# Substitutions in a helical minibinder against TsaB

An arginine stands out from a helix on the target, its positive charge right beside a stretch of glycines and greasy side chains. The target is TsaB, a tRNA threonylcarbamoyladenosine biosynthesis protein from Gammaproteobacteria, and the binder is an 86-residue helical miniprotein. All structures and binding effects described here are predicted by computation, and none has been measured.

Target sequence: MTTILALDTSTDYCSVAIWREGLLASRDEHLPRQHTRQLLPMVDEVLREASMSLKDVDAIAFGAGPGSFTGLRICLGFAQGLAYSVDVPLIPVSTLCAVALAASERFSESDVTVLQDARMNELYVGHYRGKTAAQISPVNQDRLLKPNDISVDASSWVVGDGLDLLSDELQEALKPRYLGSVAPSARYIAALALPLFESGATVPAHLAEPVYLRNEVSWQKRVKKSDAINP

Starting binder: MDEDEELLEEAREIGKDRRFSRDAQDLVVIAYLALIMRLEEGLEEAEDDPEEAEELEEAIRELREDRREHLVPLAEFFRSQARRSQ

The predicted pose of the binder on its target:
Amino acid sequence: MTTILALDTSTDYCSVAIWREGLLASRDEHLPRQHTRQLLPMVDEVLREASMSLKDVDAIAFGAGPGSFTGLRICLGFAQGLAYSVDVPLIPVSTLCAVALAASERFSESDVTVLQDARMNELYVGHYRGKTAAQISPVNQDRLLKPNDISVDASSWVVGDGLDLLSDELQEALKPRYLGSVAPSARYIAALALPLFESGATVPAHLAEPVYLRNEVSWQKRVKKSDAINP
Amino acid sequence: MDEDEELLEEAREIGKDRRFSRDAQDLVVIAYLALIMRLEEGLEEAEDDPEEAEELEEAIRELREDRREHLVPLAEFFRSQARRSQ
């Protein structure tokens, strides 16, 4: 039985879930600017509710982005520390894919375009098809676009908090297919992580990195600052 | 005088107060430093985003200035996990 612990702090919410043959326990808390203080107690609570310890976990999945830059780095830092402590791999999961899965489940729609406010008059855009964690896949890569560059397929339903950034004309055109805003809760990250784990799409803890679409500078860090941590 | 060495010494002192094994003390240090390092890397990369840079600076400041309030929960967590593994 594969057991996955999932974390997300890509938004003002802090989200934790533990998954084995389905959701065993989860927590979602609105904790702006408190992720560093609250994420670990939430992990402990979720593990306790599931009657598990961290060493029972086979992999740790995390919301890899896009999303809050600070939140993504906090999430990765905790995920790396926890994974190192029990020698398990990490599974990076697209937060836009998690939103699309949540929307597909909640509204029974299988073609979803996620438009999220990325600040600075830009949007994170993801287009996904599929109704289950095993079937859902991107139609194209997640993108960072300006409002004037947004187009949405006629067959696609729209979710996210980015609709208001679009022109009035486009907002009115999309409104009949708008499903509202949906969070990338850790339960969906866990569900998406299971098929990734089974296919071997895991990352050693020291090689994991968040997705940051806004900056062209590479996030990938092979610099040995981790050597200073392991005295 | 190295800031990392000072942090390591503080983390080990907290671990002694909570009766942790030496290995558990090292895990507390590793987890805390990983958080700081990820935020500092982010600050270097956020030059084009003043709001993000301010948020990162605040998180770094909080972790450094209220260090014990972050180290103690890490220590309690790892102690709790060790006890459950028995």

That arginine is the target's R73. In the starting model, binder helix 2 runs past it and along target residues I74 to S85. Helix 3 faces the target's F69, T70 and R119, and helix 4 covers the target from T36 to K55. Each variant is made from the incumbent, the best design so far, and compared with it.

## A34K and E41R

Both substitutions put positive charge on binder helix 2. A34 only grazes the target's G77, while E41 forms a salt bridge with the target's R73.

With this pair, the binder is predicted to bind less readily. No reliable pose emerges, so the new contacts are unknown. An arginine facing R73 plausibly turns attraction into repulsion, but the lysine could also contribute. The starting design remains the incumbent.

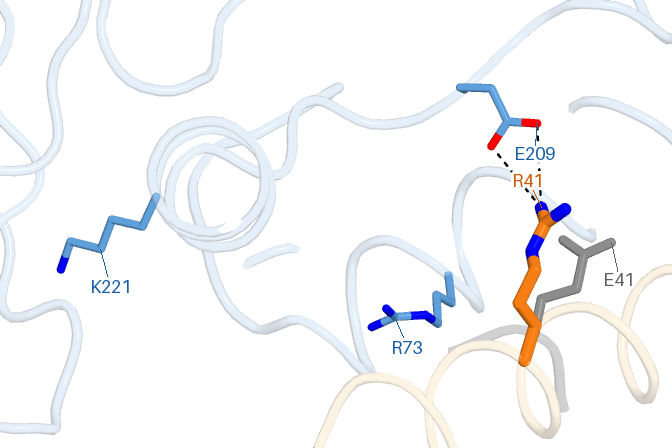
E41R near target R73, E209 and K221, with the old side chain gray, the new one orange and the target's residues blue. Dashes in these pictures mark polar contacts in a single prediction; the description keeps to bonds found in a majority of the models.

## E45A and F78L

The binder's E45 also pairs with target R73, and its F78, on helix 4, rests against target S85.

The call for this variant is that predicted binding is down, and the model cannot place the binder with confidence. Alanine cannot form the salt bridge, and leucine offers less surface than an aromatic ring. Either could explain the decline, and neither is kept.

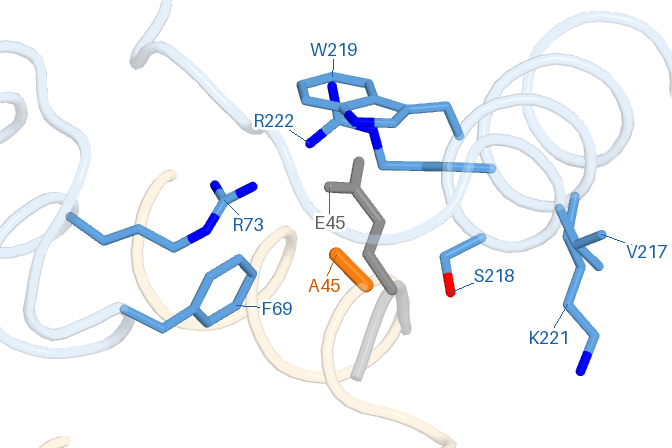
E45A, with target residues including F69, R73 and V217.

## E62I and L74S

On binder helix 3, E62 lies against the target's R37 and pairs with its charge. On helix 4, L74 packs against the target's L40.

In this variant, modelled recognition of the target is poorer, with no trustworthy complex to inspect. A charged contact becomes greasy and a greasy one becomes polar, so both may now be mismatched to their partners. The incumbent stays.

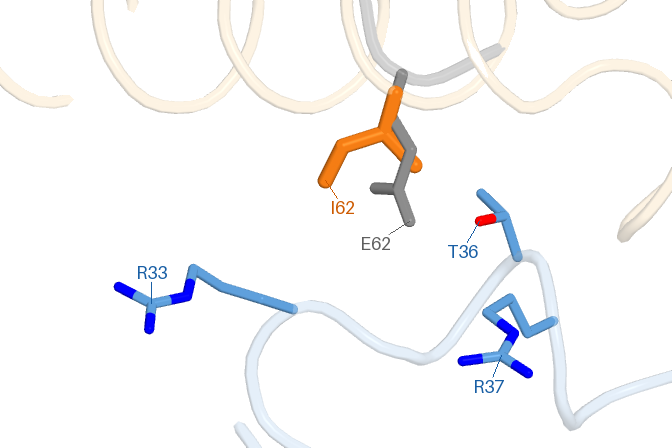
E62I beside target R33, T36 and R37.

## I30V and H70N

The binder's I30 touches target Y84, and its H70 sits against target T36 and R37.

Relative to the incumbent, the pair makes the predicted interaction weaker, and the binding geometry is uncertain. Both replacements are smaller, so lost packing is a reasonable guess, though it cannot be assigned to either position. Both are dropped.

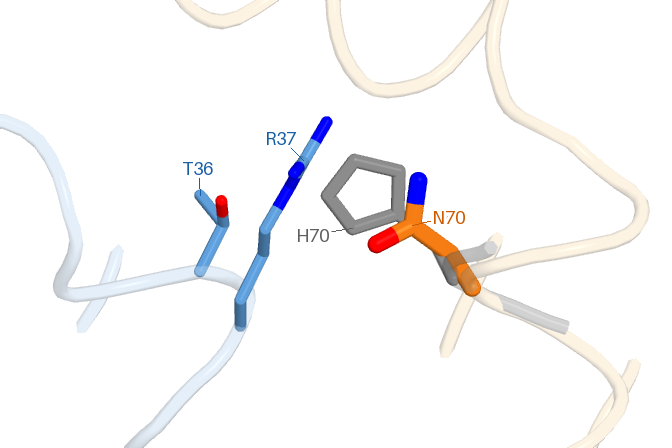
H70N beside target T36 and R37.

## E69S

E69, on binder helix 4, makes a salt bridge with the target's R37.

Carrying E69S, the binder is expected to bind about as before. The serine hydrogen-bonds to R37, while binder L63 loses touch with target T36. A neutral polar group may suffice because the binder's E62 and D66 still supply negative charge to that arginine. With no clear gain, the incumbent is unchanged.

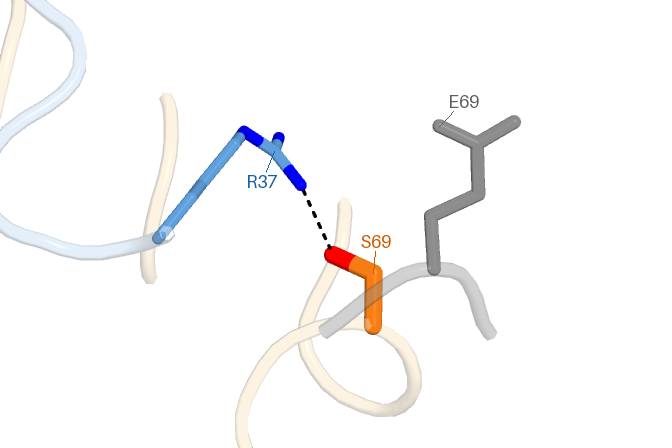
E69S beside target R37.

## E55K

The binder's E55, on helix 3, leans on target T70 without forming a salt bridge.

For E55K, computed binding is essentially flat. Lysine leans on T70 too, and binder L63 again leaves target T36. This contact probably depends on the carbon stem of the side chain, which both residues have, more than on the charge at its tip. The substitution is not adopted.

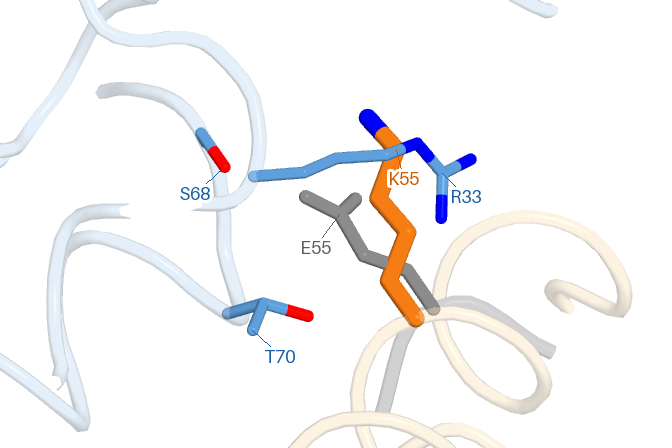
E55K with target R33, S68 and T70.

## F77K

F77, on binder helix 4, nestles among the target's L40, V43, D44, L47, L54 and L82.

In the F77K variant, predicted recognition is far poorer, and no credible pose is found. The pocket is mostly hydrocarbon and suits a broad, nonpolar ring. Lysine would fill it badly and pay to shed the water around its charge, a cost that nearby D44 apparently cannot repay. F77 stays.

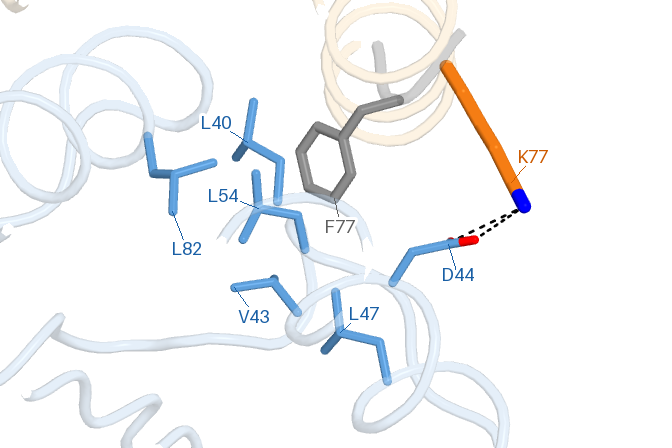
F77K among target L40, V43, D44, L47, L54 and L82.

## L27E and E52R

The binder's L27 packs against target Y84 and S85. Its E52 lies on target F69, hydrogen-bonds to the backbone of F69 and T70, and forms a salt bridge with R119.

Against the incumbent, the modelled interaction is neither clearly stronger nor weaker. E27 keeps only the S85 contact. R52 still lies on F69 but brings positive charge near the target's R119 and R214, while binder E55 gains a hydrogen bond to T70. The contacts do not explain why so unfavorable-looking a pair is tolerated. It is not carried forward.

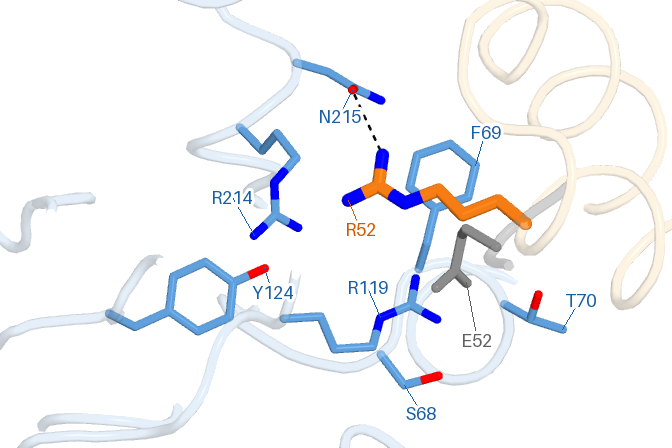
E52R with target residues including F69, T70, R119 and R214.

## Q81R

Q81, on binder helix 4, hydrogen-bonds to the target's D44 and to the backbone of L54, and also packs against L54.

With Q81R, the binder is predicted to bind far less readily, and its position cannot be established. Arginine might seem a natural partner for an aspartate, but it is longer than glutamine and its side chain only donates hydrogen bonds. The likely lesson is that this spot needs the amide's particular reach and geometry. Q81 is retained.

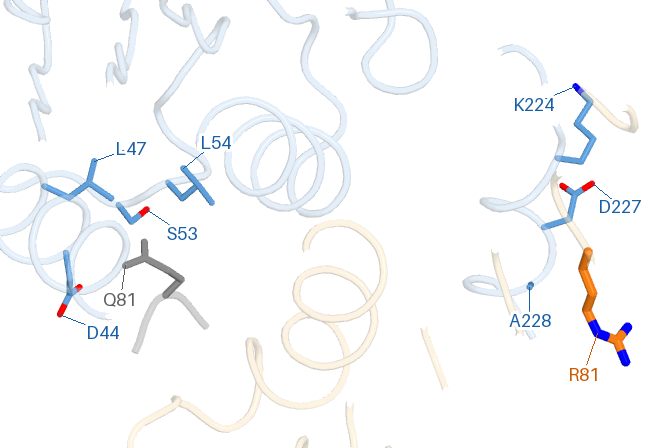
Q81R near target D44, L47, S53 and L54, with the variant laid onto the earlier design's pose.

## E41K

This substitution changes only the binder's E41, a salt-bridge partner of target R73.

Here the prediction is that binding is down, without a dependable pose. Reversing this charge is therefore enough to hurt by itself, probably through repulsion from R73. That fits the earlier variant containing E41R and leaves the effect of A34K unresolved. The glutamate stays.

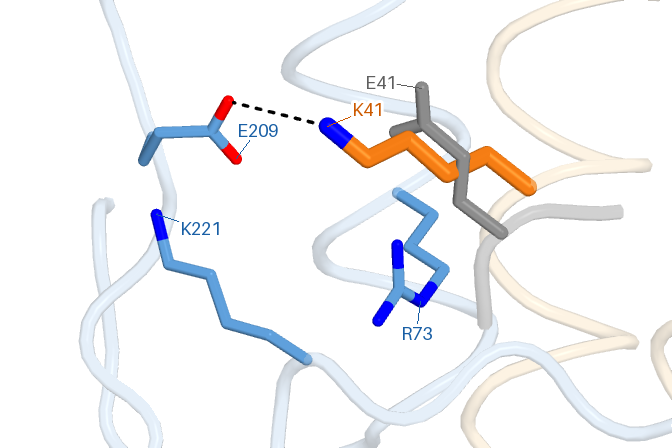
E41K near target R73, E209 and K221.

## R38Q

R38, on binder helix 2, packs against the target's R73 and L76. It makes a backbone hydrogen bond with R73 and another hydrogen bond with target Q80.

In the R38Q variant, computed recognition is far better. Glutamine hydrogen-bonds to R73 and Q80, keeps the packing on R73 and L76, and also settles against G77 and Q80. Elsewhere, binder E62 and L63 lose packing on target R37 and T36, respectively.

A neutral amide likely helps by preserving hydrogen bonding while removing a positive charge pressed against R73, and its shorter side chain may fit the helix surface better. This variant becomes the incumbent.

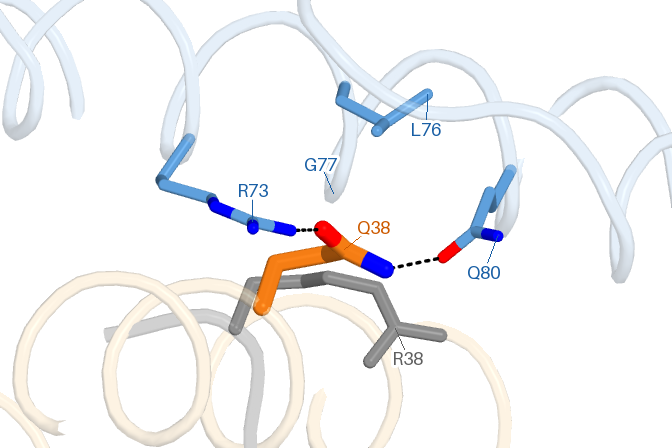
R38Q with target R73, L76, G77 and Q80.

## A31T and A34L

These alanines on binder helix 2 scarcely reach the target. A31 brushes G81, and A34 brushes G77, Q80 and G81.

Relative to the R38Q incumbent, the pair makes the predicted interaction stronger. T31 now packs on G81 and L34 on Q80. Binder H70 gains a hydrogen bond to target T36, while E52 and E55 give up contacts with target T70.

Glycines leave shallow hollows on a helix, and larger uncharged side chains probably close the gap over this face. The credit belongs to the pair, since neither is tested alone. Both join R38Q in the new incumbent.

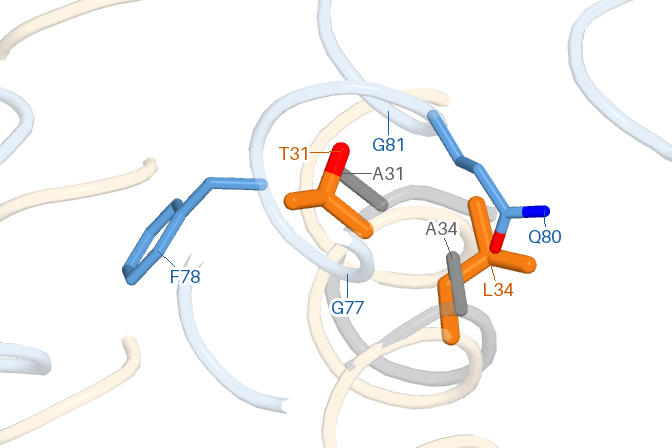
A31T and A34L facing target G77, F78, Q80 and G81.

## L35A

L35, on binder helix 2, lies across the target's I74, G77 and F78.

With L35A, the binder is expected to bind less readily. Alanine makes only glancing contact with G77. The binder's T31, L34 and L39 pick up contacts with target F78, G77 and I74, respectively, and binder E45 loses a hydrogen bond to target Y212. The neighbors seem unable to replace the leucine's hydrophobic bulk, so the incumbent holds.

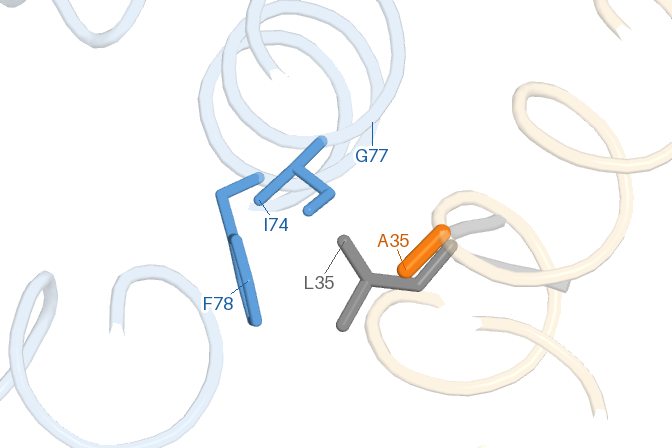
L35A opposite target I74, G77 and F78.

## L27E and L35A

In the incumbent, binder L27 rests on target Y84 and S85, and binder L35 covers target I74, G77 and F78.

For this combination, modelled binding is down. E27 touches only S85 and A35 only F78, while binder L34 and L39 reach target G77 and I74. L35A could account for the decline, since it hurts alone and L27E was tolerated alongside E52R. Neither substitution is kept.

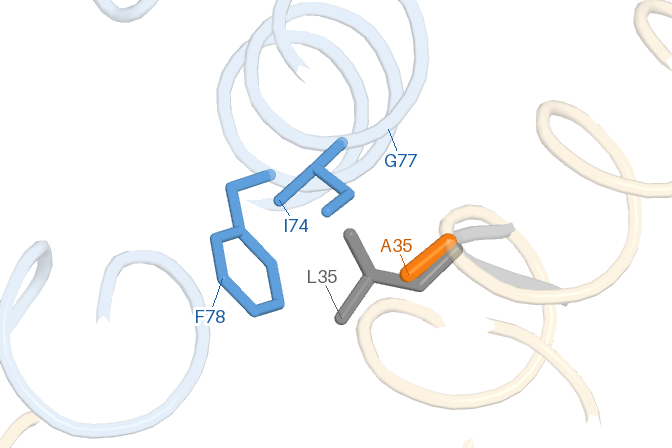
L35A with target I74, G77 and F78, in the variant that also carries L27E.

## T31P and L56I

The binder's T31 sits on target G81. Its L56, on helix 3, packs against target F69 and T70 and makes a backbone hydrogen bond with T70.

In this variant, predicted recognition is poorer. P31 still touches G81, but I56 retains only its packing on T70. Binder E52 and E55 gain contacts with T70, whereas binder L27, H70 and S80 lose theirs with target Y84, T36 and D44, respectively.

Proline may distort helix 2, and isoleucine, branching closer to the backbone, may be the wrong shape to reach F69. The two effects cannot be separated, and the incumbent stands.

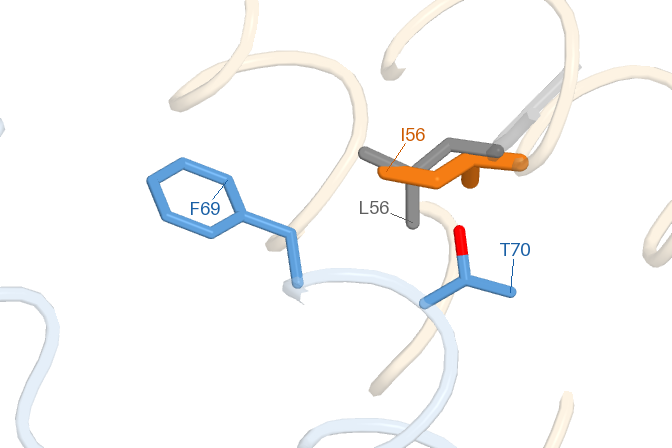
L56I beside target F69 and T70.

## The final design

The best design carries A31T, A34L and R38Q, all on binder helix 2. Its interface is modelled with confidence, and it is predicted to bind far better than the starting design.

Final binder: MDEDEELLEEAREIGKDRRFSRDAQDLVVITYLLLIMQLEEGLEEAEDDPEEAEELEEAIRELREDRREHLVPLAEFFRSQARRSQ

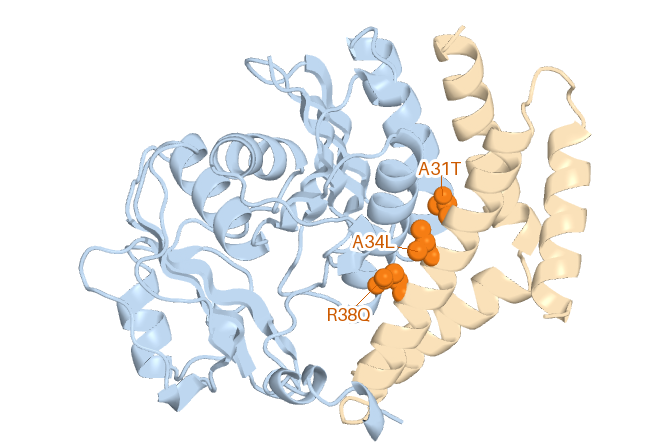
The whole final complex, with the target pale blue, the binder pale orange and the side chains that differ from the start as orange spheres.

## What TsaB wants from a binder

Around the target's R73, the predictions favor neutral or acidic partners: a glutamine at binder position 38 and a glutamate at 41, with positive charge avoided at both. Along the target's I74 to G81, they favor a leucine at binder position 35 and, as a pair, threonine and leucine in place of the alanines at 31 and 34.

On binder helix 4, the predictions favor phenylalanine at 77 for the hydrophobic pocket and glutamine at 81 for the target's D44 and L54 backbone. Lysine at 77 and arginine at 81 cause the largest computed losses.

Binder I30, E45, L56, E62, H70, L74 and F78 look worth keeping, and proline at 31 worth avoiding, though that evidence comes only from paired substitutions. The models are more forgiving at binder positions 55 and 69, and at 27 and 52 changed together, so these look like the places with the most freedom.